# A nanobody at the tryptophan loop of a Solidesulfovibrio mobilization protein

A lone tryptophan sits in a loop just past the last helix of the target, a mobilization protein from Solidesulfovibrio (possibly one domain of it). That loop and the neighboring helices form the site.

Target: MTTPARIDRLKAKKEEIEKQLAELEAREKSKARKEDNRLKVLIGAGILADAKIRPELAGEVQKILDRAITAKRDRDFLQEKGWLPRQPTTGNREEK

Starting nanobody: EVQLVESGGGLVQAGGSLRLSCVASGITISDNRNAWYRQPPGNERDWVATILGGSTAYADSVKGRFTVSRDNAKNTLYLQMNSLEPEDTATYYCWDLFADIWGQGTLVTVSS

Co-folded model of the target and the binder:
């Protein structure tokens, strides 16, 4: 085998190893994302079940969402689901 | 000032019916998450019913007997209570997620 042929073989092997590594890294990232999503769903489900019967907890959840959720699309969704206030059309001001 | 004022309570015999009202002022309750809670004598406040939009949910102990509804034009939440039992004796409170207050409540007494 000539020196140029040995170089080409090693480059091909390197390329295959890099491809395999990228595939494994992508798989691990996907697994981590799925686990993180499941954790969020379970925590949310538990908190919301308790907030249903505890108004003080529901209030704290609403305040947390109002502070933490900034993207307009997500805020619009939370307004639609009754977790953030809708824009008032009349009468929401304090009366004294 | 935000206020929630409950009314419609009273003394009723077992098997009877009452309709409670909750009038909101200083806040619009339309399309909000609203609920009824009750506090039996000497006990903690218990959840009764929730309304959000067109969806309702009830505690198991009142399901099929109580109906929560809302009149957006009157800014008023209602609780229709049928087939009342002595165990339903309590002070009833309405609640709005965004109002962050409790009203004075309205007393319901169900005699056997």
């Amino acid at each position: 085998m000539t020196t140029p042929a040995r170089i080409d073989r090693l480059k091909a092997k390197k390329e295959e190893i890099e491809k395999q590594l990228a595939e494994l890294e992508a798989r691990e990232k996907s697994k981590a994302r799925k686990e993180d999503n499941r954790l969020k769903v379970l925590i949310g489900a538990g908190i919301l079940a308790d907030a249903k019967i505890r108004p003080e907890l529901a209030g704290e959840v609403q305040k947390i969402l109002d502070r933490a959720i900034t993207a307009k699309r997500d805020r619009d969704f939370l307004q639609e689901k009754g977790w953030l206030p809708r824009q008032p059309t009349t009468g929401n001001r304090e009366e004294k | 000032e935000v206020q929630l004022v409950e009314s419609g309570g009273g003394l009723v015999q077992a098997g009877g019916s009452l309709r409670l009202s909750c009038v909101a002022s200083g806040i619009t309750i339309s399309d909000n998450r609203n609920a009824w809670y009750r506090q039996p004598p000497g006990n903690e406040r218990d959840w009764v019913a929730t309304i959000l939009g067109g969806s309702t949910a009830y505690a198991d102990s009142v399901k099929g007997r109580f109906t929560v509804s809302r009149d957006n034009a009157k800014n008023t939440l209602y609780l229709q209570m049928n087939s009342l039992e002595p165990e339903d004796t309590a002070t009833y409170y309405c609640w709005d997620l965004f109002a962050d207050i409790w009203g004075q409540g309205t007393l319901v007494t169900v005699s056997s």

Structures and outcomes here all come from computation, and no measurement confirms whether binding rises or falls. Nanobody numbering is sequential. Each variant is built on, and compared with, the reference, meaning the best design so far.

At the start, the binder's R33 and the CDR3 residues L97 and F98 gather around that tryptophan, target W83. Framework residues Y37, W47 and W102 cover the target's helical patch at K52, I53 and P55.

## The loop around target W83

R33N, in CDR1, is predicted to destabilize the complex. The arginine hydrogen-bonds to the backbone of target K81 and lies against W83, whereas the variant has no reliable placement. Asparagine may be too short to do the same job in this pose.

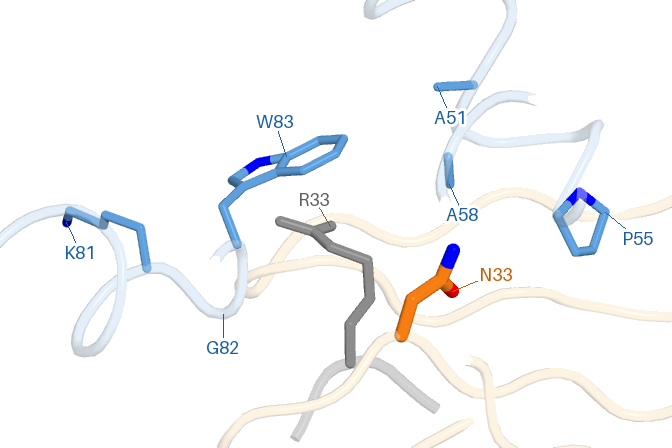
R33N near target K81, G82 and W83, with the old side chain in gray, the new one in orange and target residues in blue. Here and below, any dashes link polar atoms that lie close in one sampled model; the text goes by what most predictions agree on, which may be fewer bonds.

With D31T, R33N, A57N and F98A together, computed binding goes up sharply. The pose shifts. In CDR1, T31 gives up the aspartate's contact with target R86 and grazes E80 to G82, while N33 hydrogen-bonds to the backbone of K81 and G82. In CDR2, N57 rests against target K52 and I53, where alanine only brushed K52. A98 loses the phenylalanine's contact with target P85 but nestles against G82, W83 and L84, and its backbone hydrogen-bonds to Q62.

Elsewhere, binder T28 gains a backbone hydrogen bond with target R86, and A35 and W47 meet P55 as W102 leaves it. A smaller residue at 98 may let the loop come within reach of N33, but no single replacement can take the credit. This variant becomes the reference.

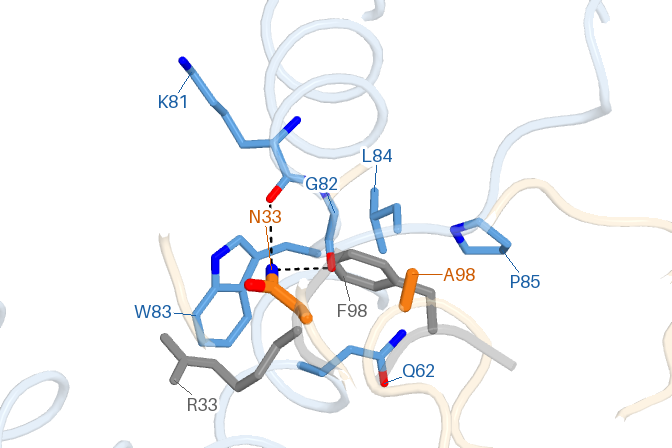
F98A and R33N near target Q62 and K81 to P85, with the old binder laid onto the new pose.

N33V sends computed binding far down. Valine is close to asparagine in size, but its side chain cannot hydrogen-bond to the backbone of target K81 and G82. That loss plausibly explains why no dependable pose emerges.

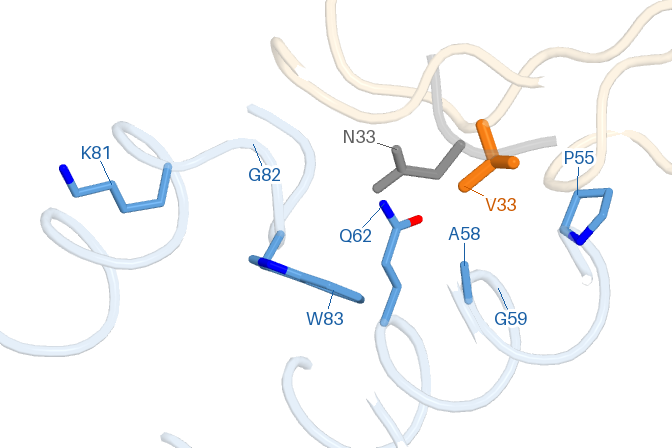
N33V beside target K81, G82 and W83.

## Between the loop and the helices

L97N, in CDR3, is predicted to destabilize the complex severely. Leucine bridges target A58, Q62 and W83, and with asparagine the binder's position becomes uncertain. A polar amide is probably a poor substitute between a methyl group and an indole ring.

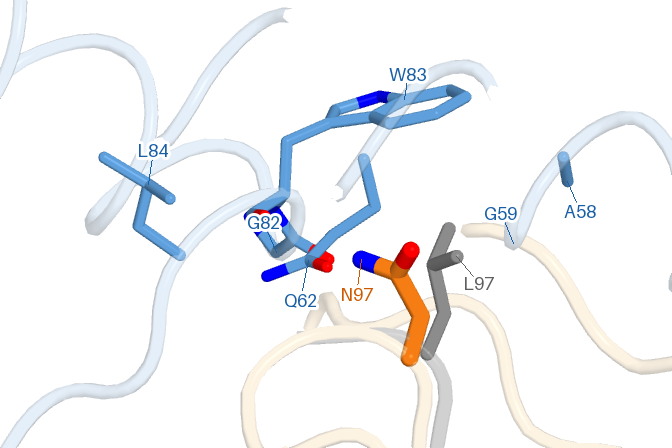
L97N near target A58, Q62 and W83, with the variant laid onto the earlier design's pose.

For S30N, L52Y, S55Y and L97H combined, computed binding drops steeply. No pose can be trusted. In the reference, S30 has no steady partner, but L52 touches target A51, K52 and W83, S55 hydrogen-bonds to K52, and L97 holds its bridge. The tyrosines may crowd CDR2, or histidine may be too polar at 97; the effects cannot be separated.

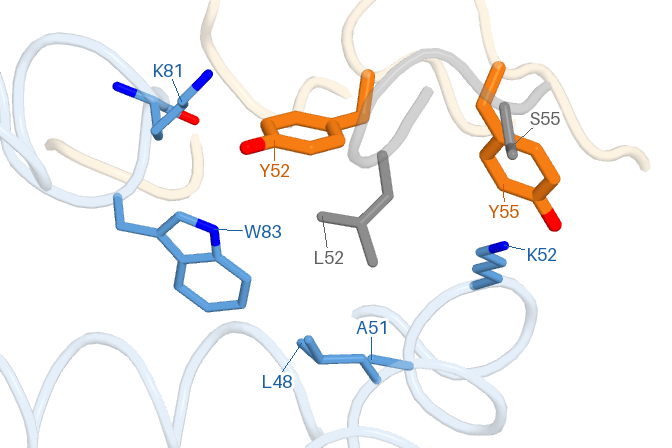
L52Y and S55Y near target A51, K52 and W83, with the variant laid onto the earlier design's pose.

Computed binding goes down a long way with N33F. The ring contacts target A51 and A58 in place of the hydrogen bonds to K81 and G82. Binder T50 and L52 also lose target K52, and L52 loses A51. New nonpolar contact apparently does not repay the lost backbone bonds and disturbed CDR2 packing.

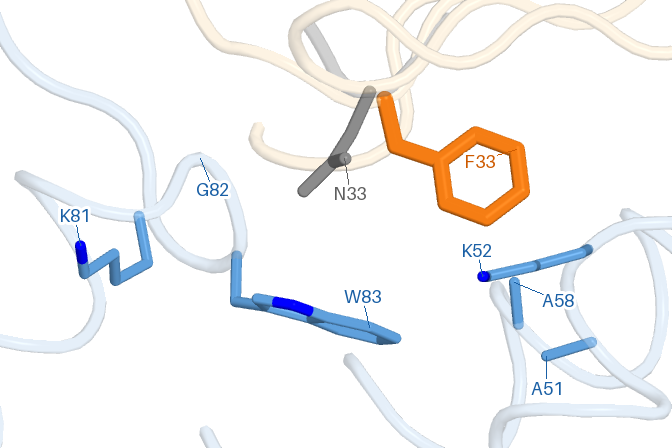
N33F among target A51, A58, K81, G82 and W83.

## CDR2 and the helix at target K52

N57Q is predicted to destabilize the complex greatly. Asparagine fits against target K52 and I53, while glutamine, the same amide on a longer arm, leaves the binding mode unresolved. The fit may be tight, though the contacts do not explain so large an effect.

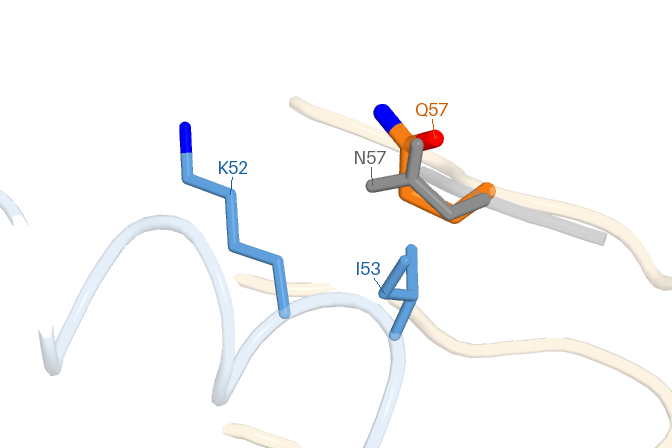
N57Q beside target K52 and I53.

G26Y, T50L, L52I and A98V together take computed binding far down. The model finds no convincing arrangement. G26 only skims target Q87 and P88, but T50 leans on K52, L52 on A51, K52 and W83, and A98 on the loop. Branching close to the backbone at 52 or 98 could spoil those fits, though no one replacement can be blamed.

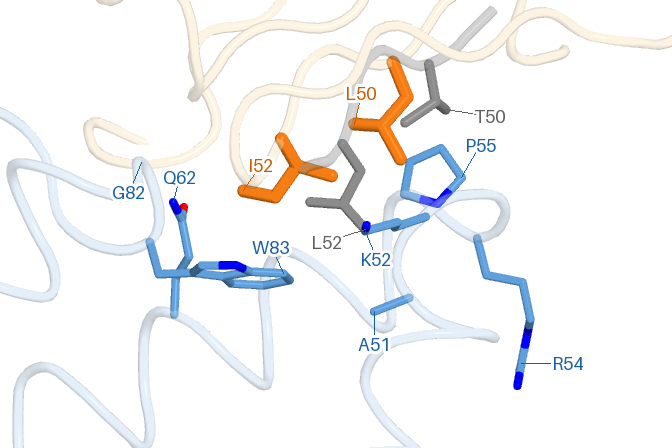
L52I and T50L near target A51, K52, P55 and W83.

## CDR1, CDR3 and target Q62 and K63

A large destabilization is predicted for G26W, I27W, T31E and D100Y as a set. The complex is too uncertain to read. The CDR1 positions make only light contacts in the reference, along the target's E80 to P88 stretch, while D100 forms a salt bridge with K63. Tyrosine cannot keep that charge pair, and E31 could be repelled by target E80. Either might contribute, as might the bulky tryptophans.

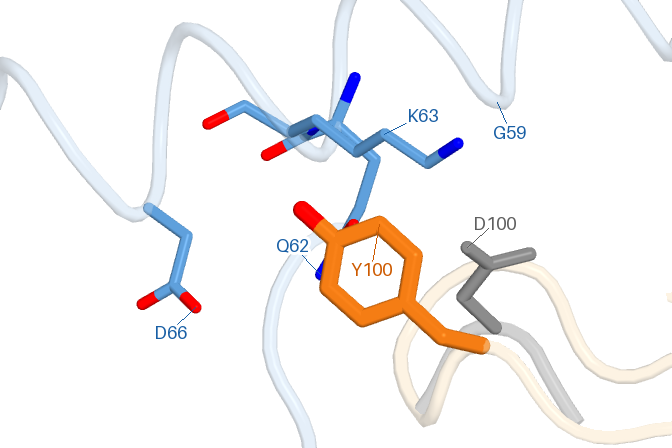
D100Y near target Q62, K63 and D66, with the variant laid onto the earlier design's pose.

Under A98P, computed binding falls heavily. Alanine hydrogen-bonds through its backbone to target Q62 and fits against G82 to L84; the proline variant has no well-defined pose. Proline lacks a backbone NH and restricts the loop's shape, and either could break this contact.

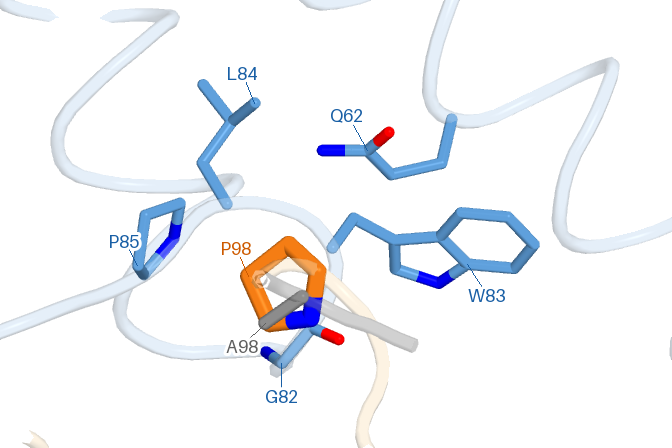
A98P near target Q62, G82, W83 and L84, with the variant laid onto the earlier design's pose.

## Near target P55 and P85

T50N, in CDR2, is predicted to destabilize the complex by a wide margin. Threonine lies against target K52, and its replacement leaves the binder without a credible placement. Trading a methyl-bearing side chain for a more polar one may weaken packing there.

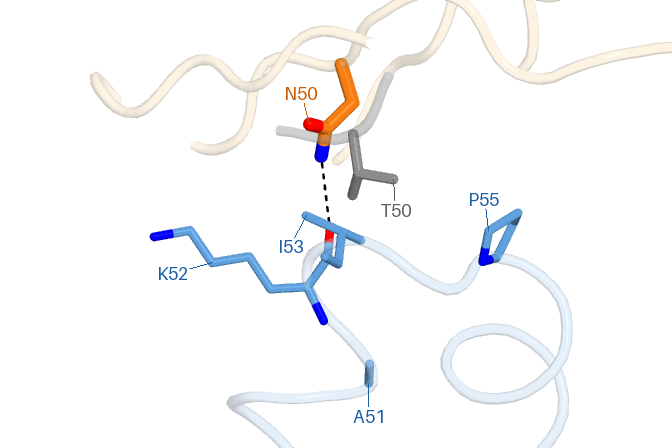
T50N near target A51, K52, I53 and P55.

With A99S, in CDR3, computed binding goes up. Alanine and serine both just graze target P85, so the contacts do not explain the gain. The replacement is carried into the new reference.

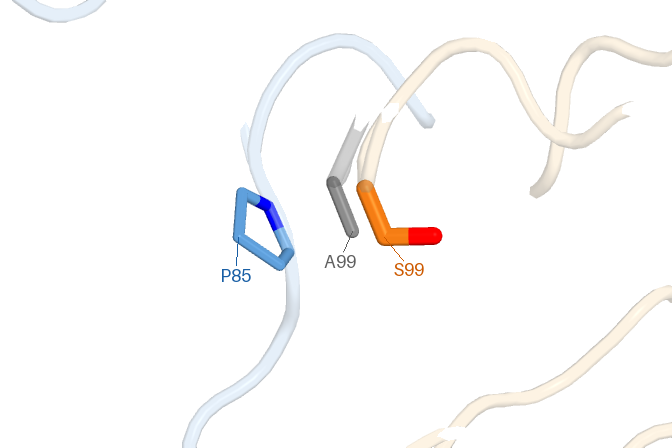
A99S next to target P85.

T50F is predicted to stabilize the complex. In the current reference, threonine touches target K52 and hydrogen-bonds to its backbone. Phenylalanine gives up that bond but spreads across K52, P55 and A58, while binder A35 and W95 lose contact with P55. Given the asparagine result, the patch seems to reward nonpolar surface more than hydrogen-bonding ability. Leucine was tried only in combination, so it says little about this. F50 joins the reference.

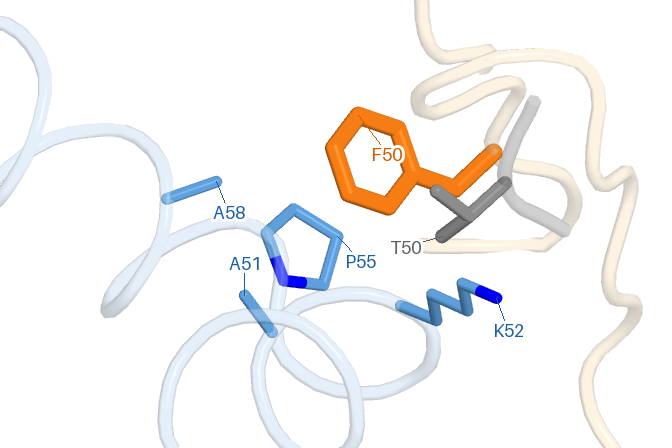
T50F against target A51, K52, P55 and A58.

## Either side of target W83

On this reference, N33D drives computed binding far down. Aspartate has nearly the shape of asparagine, yet no stable placement is found. Its charged side chain cannot donate hydrogen bonds to the backbone carbonyls of target K81 and G82. Together with valine and phenylalanine, this suggests that the position needs a donor.

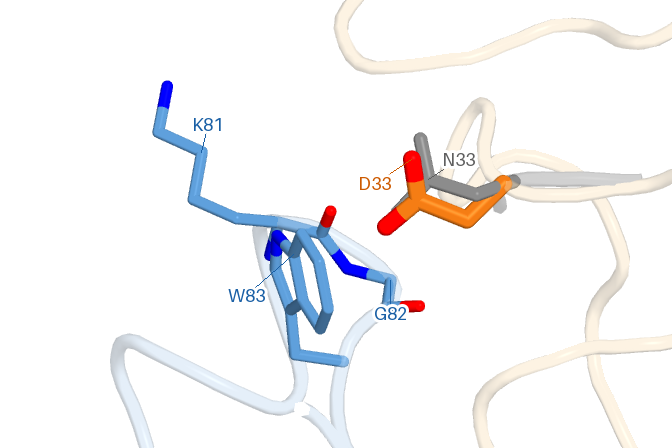
N33D near target K81, G82 and W83, with the variant laid onto the earlier design's pose.

L97N, now alongside S99 and F50, is predicted to destabilize the complex strongly. Leucine still spans target A58, Q62 and W83, and asparagine again leaves the pose in doubt. The gains elsewhere do not appear to relieve the need for a nonpolar residue here.

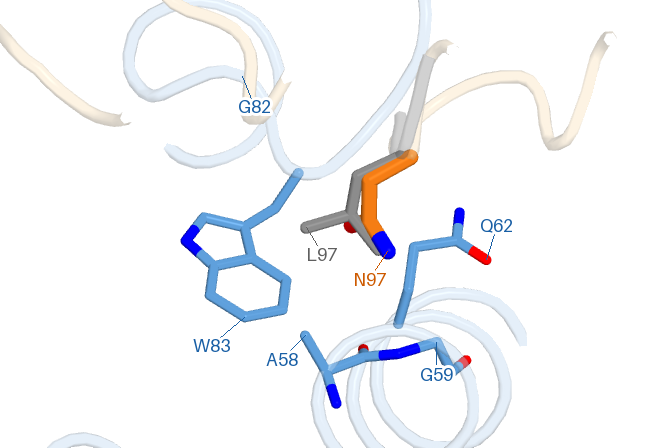
L97N near target A58, Q62 and W83, with the variant laid onto the earlier design's pose.

## CDR1 and the target's tail

G26Q leaves computed binding about the same. Glycine brushes target Q87, and glutamine finds no lasting partner, as might be expected at an exposed rim. The reference keeps G26.

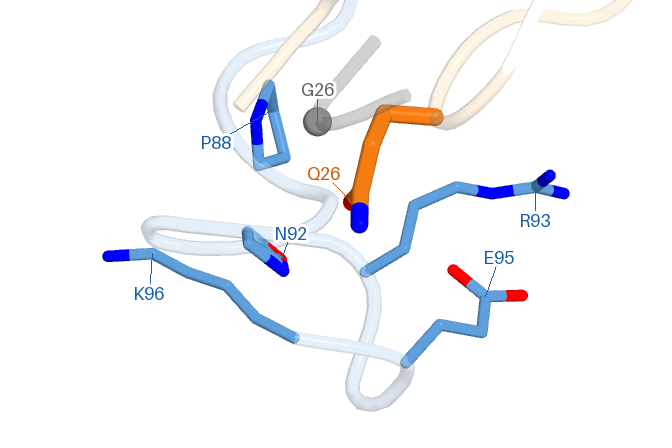
G26Q with target P88, N92, R93, E95 and K96.

Computed binding holds roughly level with I27N. Isoleucine has no steady target contact, and asparagine only skims R86 and P88, apparently too lightly to matter. The reference is unchanged.

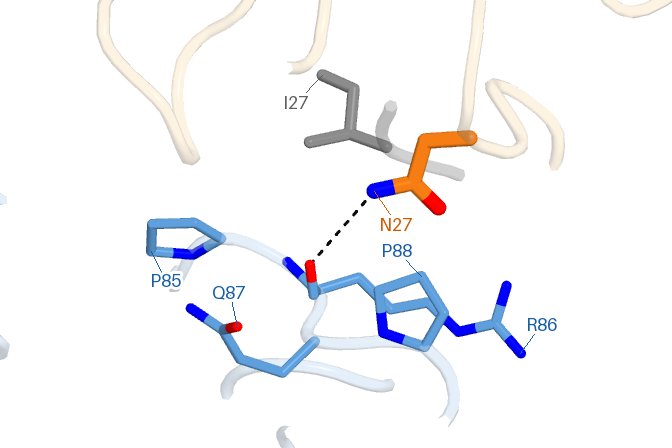
I27N near target P85, R86, Q87 and P88.

## The whole interface

The best design carries D31T, R33N, T50F, A57N, F98A and A99S. Its computed binding is far above that of the start, and its interface is modelled with moderate confidence.

Final nanobody: EVQLVESGGGLVQAGGSLRLSCVASGITISTNNNAWYRQPPGNERDWVAFILGGSTNYADSVKGRFTVSRDNAKNTLYLQMNSLEPEDTATYYCWDLASDIWGQGTLVTVSS

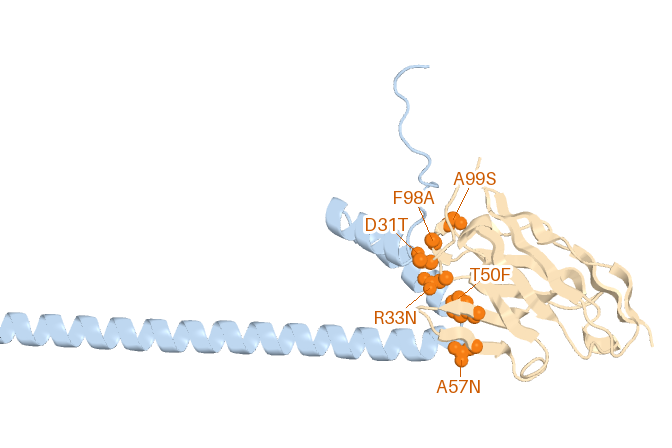
The final complex, with the target in pale blue, the binder in pale orange and side chains that differ from the start as orange spheres.

At the target's loop, the predictions favor short polar side chains that reach the backbone. Binder N33 bonds to K81 and G82, and T31 ends up bonded to E80, although its contribution is never isolated. Asparagine at 33 pays off only in the shifted pose that accompanies T31, N57 and A98.

Around target W83, they favor nonpolar residues: leucine at binder 52 and 97, and a small alanine at 98 whose backbone can bond to Q62. On the helical patch they favor an aromatic ring at 50 across K52, P55 and A58, with W47 and a compact N57 beside I53. Serine is preferred to alanine at 99 for reasons that remain unclear.

The predictions argue against nonpolar or acidic side chains at 33, asparagine at 50 or 97, glutamine at 57 and proline at 98. Positions 26 and 27 tolerate the single polar replacements tried, but gain nothing from them.